# Shaping a minibinder for a bacterial phosphatase

The target is a protein-tyrosine-phosphatase from Bacteroidota.

Target sequence: MKTVLMVCLGNICRSPLAEAILRSKIGDRDIKVDSAGTGDFHIGERPDTRAKSIAQKHNVSTEGIFCRQFQESDFDNFDEIYAMDTDNYNKLMDLARNNKDQYKIELILNLIEPGANKSVPDPYYGTQEDFELVFELLDKATDVIIEKYDQEHK

Starting minibinder, 76 residues: SRRELRERLFELAKEMKEVLLARFEVEEDLTDEELLDAIDEVMDEHPGYTEAEIKFVVYDRLVELAMERAERERRQ

Co-folded model of the target and the binder:
Amino acid sequence: MKTVLMVCLGNICRSPLAEAILRSKIGDRDIKVDSAGTGDFHIGERPDTRAKSIAQKHNVSTEGIFCRQFQESDFDNFDEIYAMDTDNYNKLMDLARNNKDQYKIELILNLIEPGANKSVPDPYYGTQEDFELVFELLDKATDVIIEKYDQEHK
Amino acid sequence: SRRELRERLFELAKEMKEVLLARFEVEEDLTDEELLDAIDEVMDEHPGYTEAEIKFVVYDRLVELAMERAERERRQ
């Protein structure tokens, strides 16, 4: 079982989309995906309706996703932890207990462009066009996750 | 400092406001005082939050204000 956690600030826009998109690609693979937020503003809420809308446009379900806060036990329960932006990354690094935890943390866009340390912009403050851009970036990044899994299991 | 953070948030809030007024089709502008009051309230309620966390909650407050303004305008 490979376990993947998607992390952003609020867990209502970027990380739920990343979770939903990856989940839509898993198929029969032994992968589990979840998401969480570094903040505590929207715990228990469903994804932002704009995120839900863009996912639906691309036939991706966000059903069953509820906002939750990242917790220390997530370092024990997940093999790979993807931060959406550098603020998320830095917060997770501050929460990491040791080097083992730190090694699990990666910027999700480094999957597409290793070493560039680029961030997925937070669409929360923007328009529908910002949500479309975020979807496209996460779609590409999640393809890399699947491709890496497939290479490792051939 | 608090003063410097407040000023940065105010400049961001002016930009956030324009997006929200358009999104909710609000005709009446949100005043500078309304923006600053929202910022001050959020900063007072969350003294331990980072700047990014404060920005997020300030936006939530402005969404509420814009929605209330839009509802009021539609009733008139």
């Amino acid at each position: 079982m490979k376990t993947v956690l998607m992390v952003c600030l609020g867990n209502i826009c970027r990380s739920p989309l990343a979770e939903a998109i990856l989940r839509s690609k898993i198929g029969d693979r032994d992968i589990k995906v979840d998401s969480a937020g570094t903040g505590d503003f929207h715990i228990g809420e469903r994804p932002d309706t704009r995120a839900k809308s863009i996912a639906q446009k691309h036939n991706v379900s966000t059903e069953g996703i509820f906002c939750r806060q990242f917790q220390e036990s997530d370092f024990d329960n997940f093999d790979e932890i993807y931060a959406m932006d550098t603020d998320n990354y830095n917060k997770l690094m501050d929460l990491a207990r040791n080097n083992k935890d730190q090694y699990k943390i990666e910027l999700i866009l480094n999957l597409i462009e290793p070493g560039a340390n680029k961030s997925v912009p937070d669409p929360y403050y923007g328009t529908q066009e910002d949500f479309e851009l975020v979807f496209e970036l996460l779609d590409k990044a999640t393809d890399v996750i699947i491709e890496k899994y497939d290479q490792e299991h051939k | 400092s608090r003063r410097e953070l407040r000023e940065r948030l105010f400049e961001l809030a002016k930009e956030m406001k324009e997006v929200l007024l358009a999104r909710f089709e609000v005709e009446e502008d949100l005043t500078d005082e309304e923006l600053l009051d929202a910022i001050d309230e959020v900063m007072d309620e969350h003294p331990g939050y980072t700047e990014a966390e404060i920005k997020f909650v300030v936006y939530d407050r402005l969404v509420e204000l814009a929605m209330e303004r839009a509802e009021r305008e539609r009733r008139q």

The site consists mostly of target loops, which present the aromatic residues F41, H42, Y124 and Y125 to the binder's helices 1 and 3 and one loop. All structures and binding effects here are computed, not measured.

## 1. Y49R+Y59W

Problem: The binder's loop residue Y49 hydrogen-bonds to target D40 and touches F41. Y59, in helix 3, lies against target Y124 and Y125 and hydrogen-bonds to the Y124 backbone. Which is predicted to bind more tightly, Y49R+Y59W or the starting design?

Solution: The starting design, which stays. The candidate has no reliable placement, perhaps because both hydrogen-bonding hydroxyls disappear.

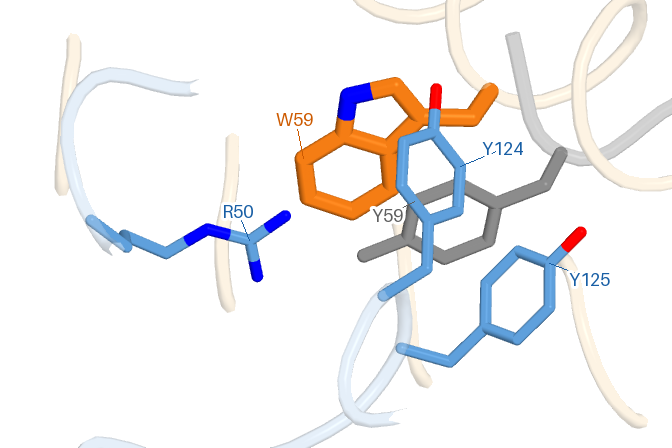
Y59W near target R50, Y124 and Y125, with the old side chain gray, the new one orange and target residues blue. Dashes in these pictures mark polar contacts in a single prediction; the text follows the consensus of the predictions, so the two can differ.

## 2. R23D

Problem: R23, in helix 1, rests against target R50 although both are positive. Is R23D bad news for predicted binding?

Solution: Yes, and it is dropped. An opposite charge looks attractive, but the binder's position becomes uncertain. Aspartate may be too short to replace arginine's packing.

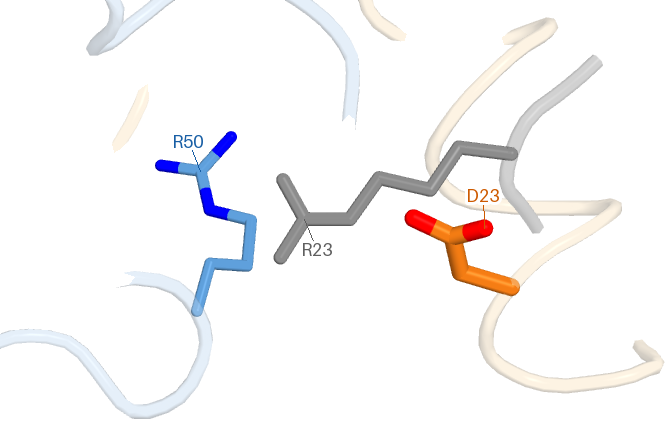
R23D near target R50.

## 3. F56M+Y59R+D60N

Problem: In helix 3, F56 nestles among target L9, G10, I12, F41, H42 and Y124, with a backbone hydrogen bond to Y125. Y59 meets both target tyrosines, and D60 hydrogen-bonds to target H42 and Y124. Can F56M+Y59R+D60N out-bind the starting design?

Solution: No, it is predicted to fall short, with no convincing fit. Losing two rings may remove too much packing.

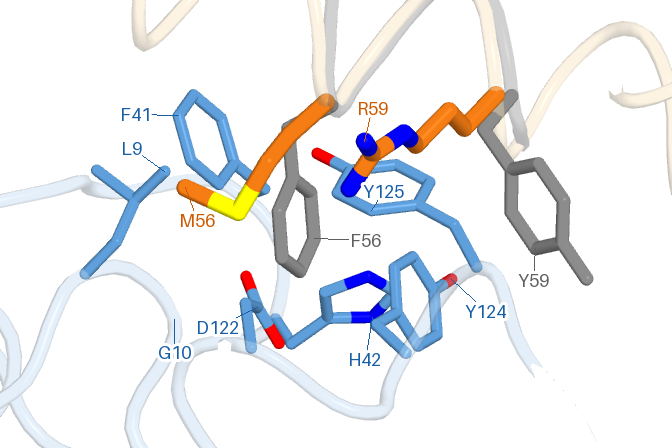
F56M+Y59R, overlaid on the earlier pose, near target F41, H42, Y124 and Y125.

## 4. K55H

Problem: K55, in helix 3, leans on target Y125. Is K55H likely to reinforce the interaction?

Solution: No, it is predicted to undermine it, leaving the binding geometry unsettled. Lysine's flexible chain may follow the tyrosine ring better than histidine can.

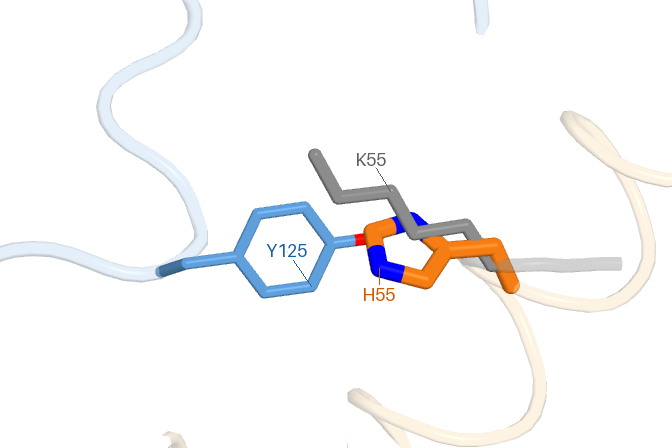
K55H beside target Y125.

## 5. Y49F+F56Y

Problem: Y49 hydrogen-bonds to target D40, and F56 sits between target loops. Which should bind more tightly, Y49F+F56Y or the starting design?

Solution: The prediction favors the starting design and cannot place the candidate securely. Removing a hydroxyl at 49, crowding one in at 56, or both could be responsible.

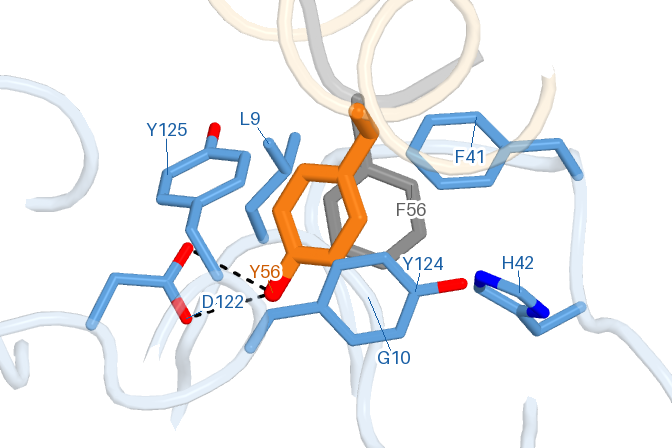
F56Y among target L9, F41, H42 and Y124.

## 6. V19N+F56Y+D60E

Problem: V19, in helix 1, grazes target Y125 and G126, while F56 and D60 both meet target H42 and Y124. Is V19N+F56Y+D60E bad news for binding?

Solution: Yes, predicted binding weakens, and no dependable arrangement emerges. The larger side chains at 56 and 60 may fit poorly.

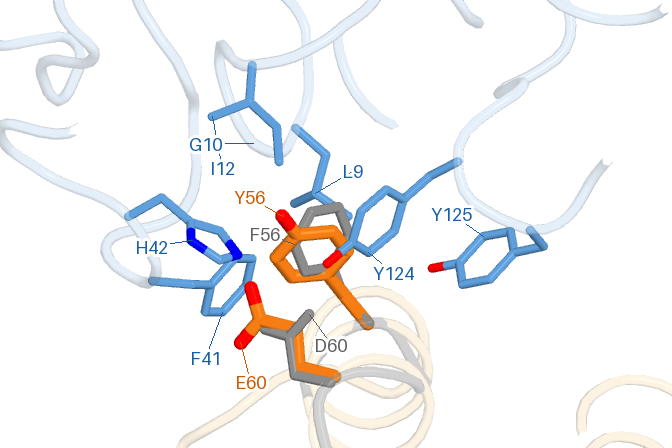
F56Y+D60E, overlaid on the earlier pose, near target F41, H42 and Y124.

## 7. R23Y+Y49Q+A52R

Problem: R23 touches target R50, Y49 meets target D40 and F41, and A52, in helix 3, brushes target L9, D87 and Y125. Can R23Y+Y49Q+A52R out-bind the starting design?

Solution: No, its computed binding falls short. The modelled complex is too uncertain for contacts to explain why.

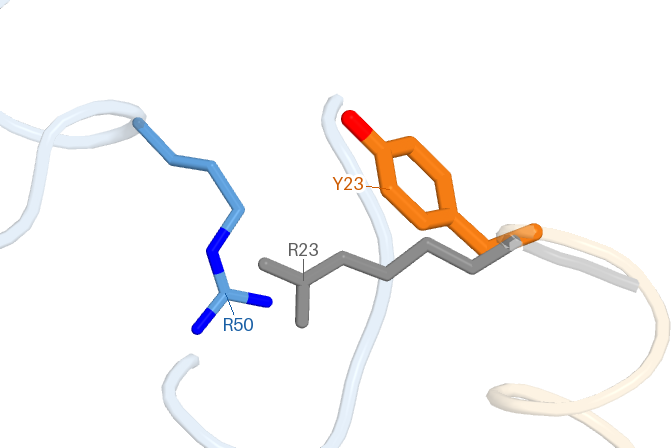
R23Y, overlaid on the earlier pose, near target R50.

## 8. E15K+F56H

Problem: E15, in helix 1, has no lasting target contact, whereas F56 is central to the interface. Is E15K+F56H likely to reinforce the interaction?

Solution: Yes, it is predicted to, and this becomes the best design so far. H56 loses the packing against target G10 and I12, keeps the other contacts and adds a hydrogen bond to target H42. A compact polar ring plausibly suits this spot, although K15, still without a steady partner, may also contribute.

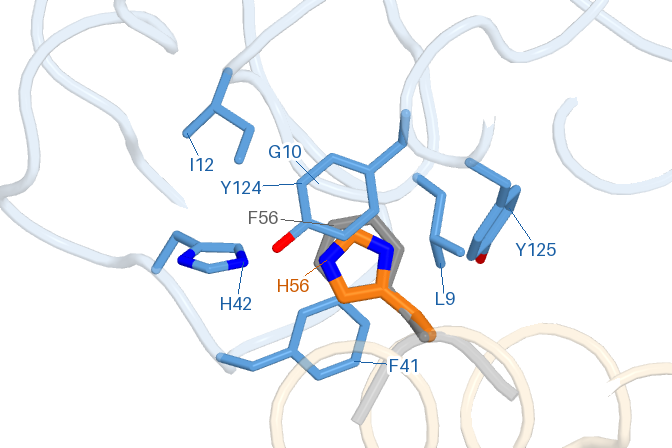
F56H among target L9, G10, I12, F41, H42 and Y124.

## 9. Y49V+K55W

Problem: Y49 engages target D40 and F41, and K55 lies along target Y125. Which should bind more tightly, Y49V+K55W or the best design so far?

Solution: The best design so far, by a wide predicted margin. The candidate finds no clear docking position. Valine cannot hydrogen-bond to D40 through its side chain, and tryptophan may be too bulky.

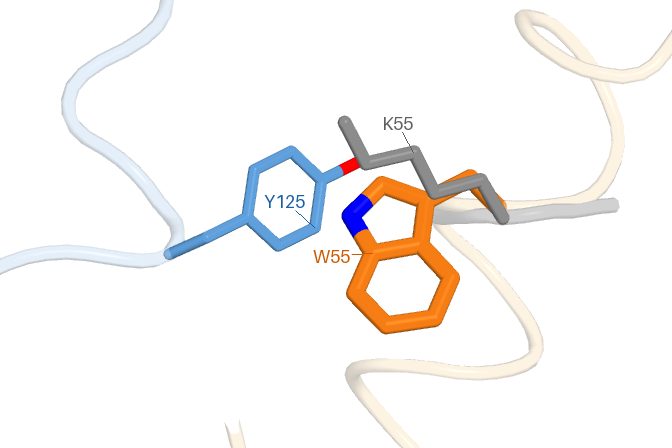
K55W, overlaid on the earlier pose, beside target Y125.

## 10. V63K

Problem: V63, in helix 3, makes no persistent target contact. Is V63K bad news for binding?

Solution: No, the prediction is good news, and K63 is carried forward. Lysine makes no persistent contact either, so the contacts leave this gain unexplained.

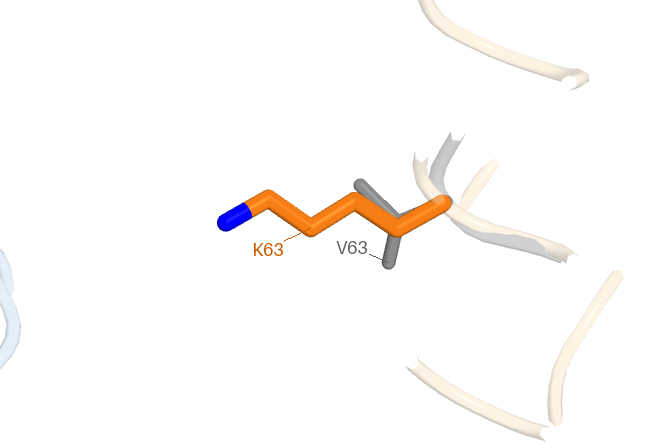
V63K, with no target residue close enough to draw.

## 11. E53Y+Y59K+D60Y

Problem: In helix 3, E53 touches target F41, while Y59 and D60 both hydrogen-bond to target Y124. Can E53Y+Y59K+D60Y out-bind the best design so far?

Solution: No, it is predicted to fall far short, with no trustworthy placement. Disturbing both hydrogen-bond partners of Y124 is one plausible cause.

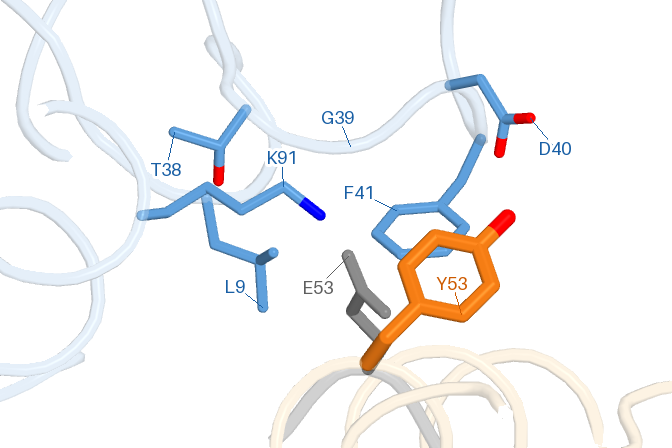
E53Y, overlaid on the earlier pose, near target D40, F41 and K91.

## 12. R23K

Problem: R23 lies against target R50. Is the conservative substitution R23K likely to reinforce the interaction?

Solution: No, the modelled interaction weakens, so R23 stays. Lysine remains near R50's like charge but loses the packing. Together with R23D, this suggests that arginine's reach and flat tip matter more than its charge.

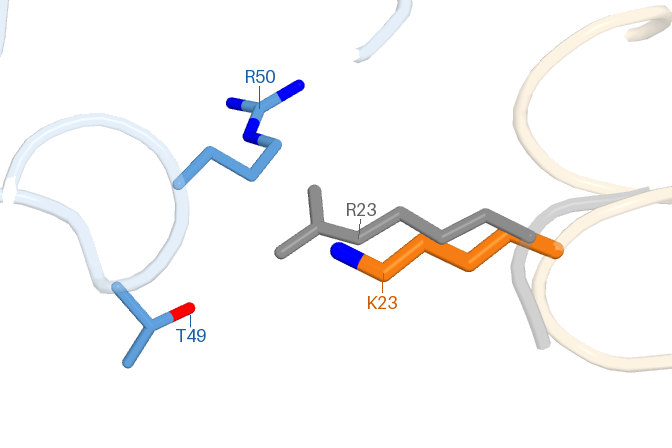
R23K near target T49 and R50.

## 13. M16L

Problem: M16, in helix 1, presses against target Y125. Which should bind more tightly, M16L or the best design so far?

Solution: The prediction favors the best design so far. Leucine still touches Y125, so no lost contact explains this. Unbranched methionine may simply fit the ring better.

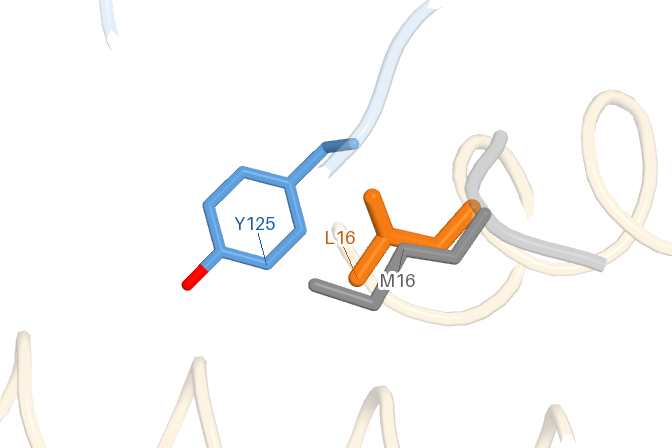
M16L beside target Y125.

## 14. L12Q+A52S+E53D

Problem: L12, in helix 1, lacks a steady target partner, A52 skims target L9, D87 and Y125, and E53 touches target F41. Is L12Q+A52S+E53D bad news for binding?

Solution: No, predicted binding improves, and all three substitutions are kept. S52 hydrogen-bonds to target D87 and K91, while D53 retains F41 and forms a salt bridge with K91. The binder's loop residue T50 now touches and hydrogen-bonds to K91 too, while Q12 stays unengaged. This polar network probably explains the gain, though no substitution is tested alone.

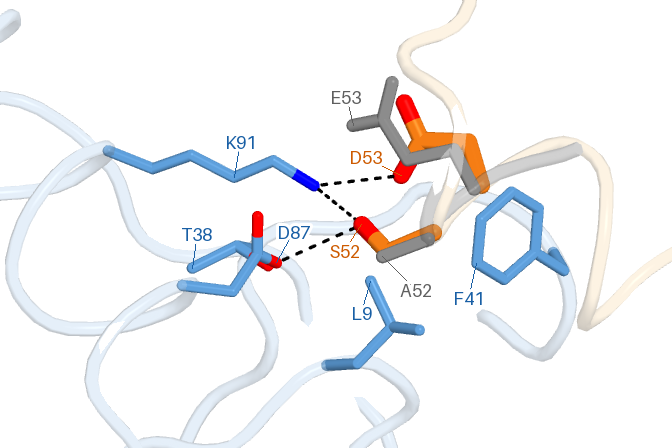
A52S+E53D near target F41, D87 and K91.

## 15. M16I+D60S

Problem: M16 touches target Y125, and D60 both touches and hydrogen-bonds to target Y124. Can M16I+D60S out-bind the best design so far?

Solution: No, its predicted binding falls far short. I16 still meets Y125, S60 keeps the hydrogen bond without the packing, and Y59 even gains a hydrogen bond to target R50. Lost packing or charge at 60, or branching at 16, may outweigh that addition.

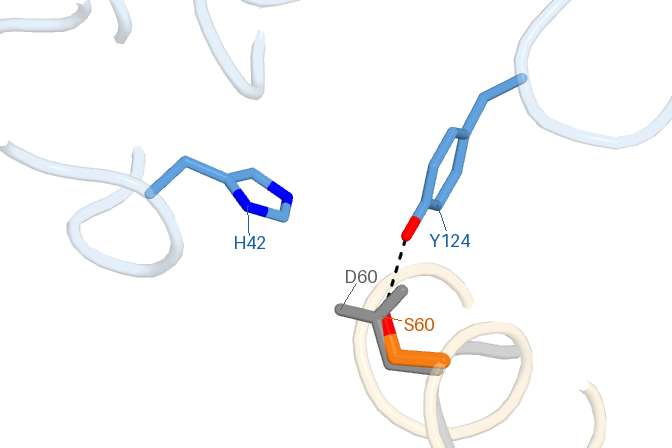
D60S near target H42 and Y124.

## 16. Y59F

Problem: Y59 rests on target Y124 and Y125 and hydrogen-bonds to the Y124 backbone. Is Y59F likely to reinforce the interaction?

Solution: No, it is predicted to undermine it, so Y59 stays. Phenylalanine keeps the ring contacts but loses the hydrogen bond. The binder's V19 and R23 also lose their packing against target G126 and R50, respectively, suggesting that the hydroxyl helps seat helix 1.

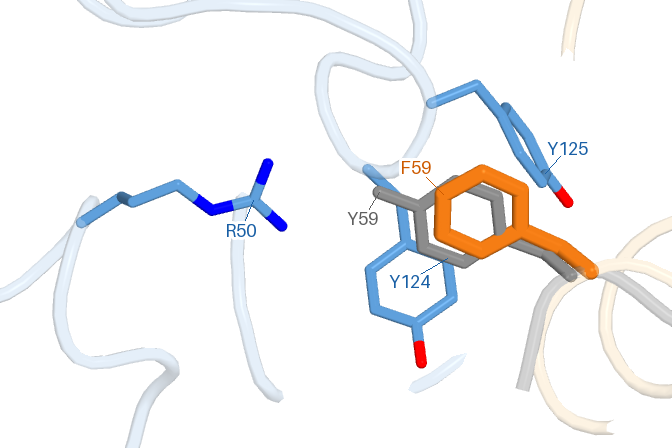
Y59F near target R50, Y124 and Y125.

## 17. Y49K+H56W+Y59T

Problem: Y49, H56 and Y59 supply ring packing and hydrogen-bond to target D40, H42 and Y124, respectively. Which should bind more tightly, Y49K+H56W+Y59T or the best design so far?

Solution: The best design so far, by a large computed margin. The candidate cannot be positioned reliably, perhaps because two rings vanish while tryptophan overfills the central space.

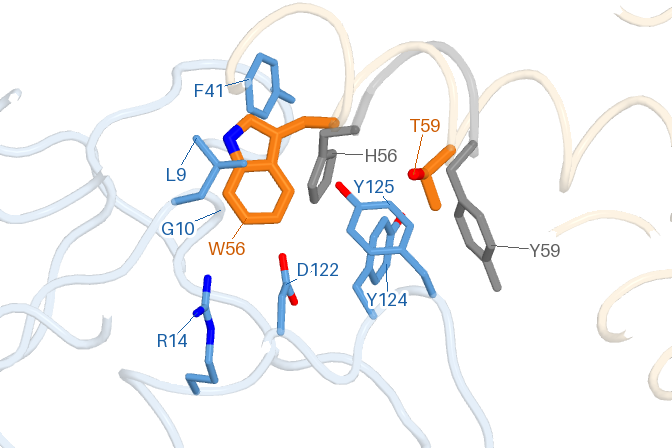
H56W+Y59T, overlaid on the earlier pose, near target L9, F41, Y124 and Y125.

## What the target wants

The overall best is candidate 14, which carries L12Q+E15K+A52S+E53D+F56H+V63K. It is predicted to bind far better than the start, through a confidently modelled interface.

Final sequence: SRRELRERLFEQAKKMKEVLLARFEVEEDLTDEELLDAIDEVMDEHPGYTESDIKHVVYDRLKELAMERAERERRQ

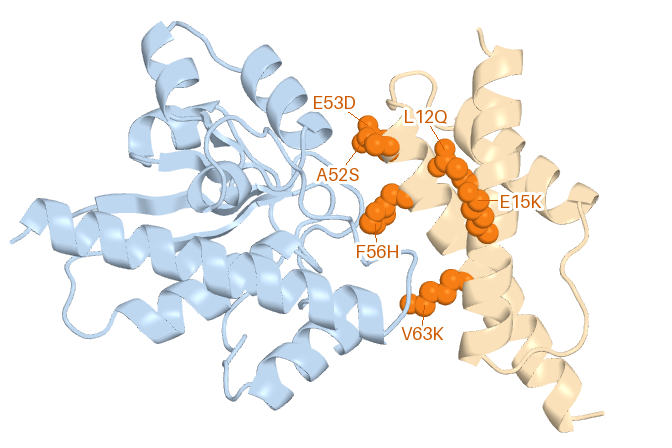
The final complex, with the target pale blue, the binder pale orange and side chains that differ from the start as orange spheres.

The predictions favor binder rings that also hydrogen-bond: tyrosine at 49 for target D40, histidine at 56 for target H42, and tyrosine at 59 for the target's Y124 backbone. Of these, only position 59 is tested alone. They also favor short polar side chains, S52 and D53, which join T50 in facing the target's D87 and K91 patch.

Around this core, the favored design keeps flexible M16 and K55 against target Y125, arginine at 23 against target R50, V57 against target F41, and aspartate at 60 against target Y124.

The predictions discourage removing the hydroxyl at 59 or reversing the charge at 23 merely because a like charge is near. Larger rings at 56 and replacements at 49 or 60 also fare poorly, though always alongside other substitutions. Even conservative swaps at 16 and 23 reduce predicted binding.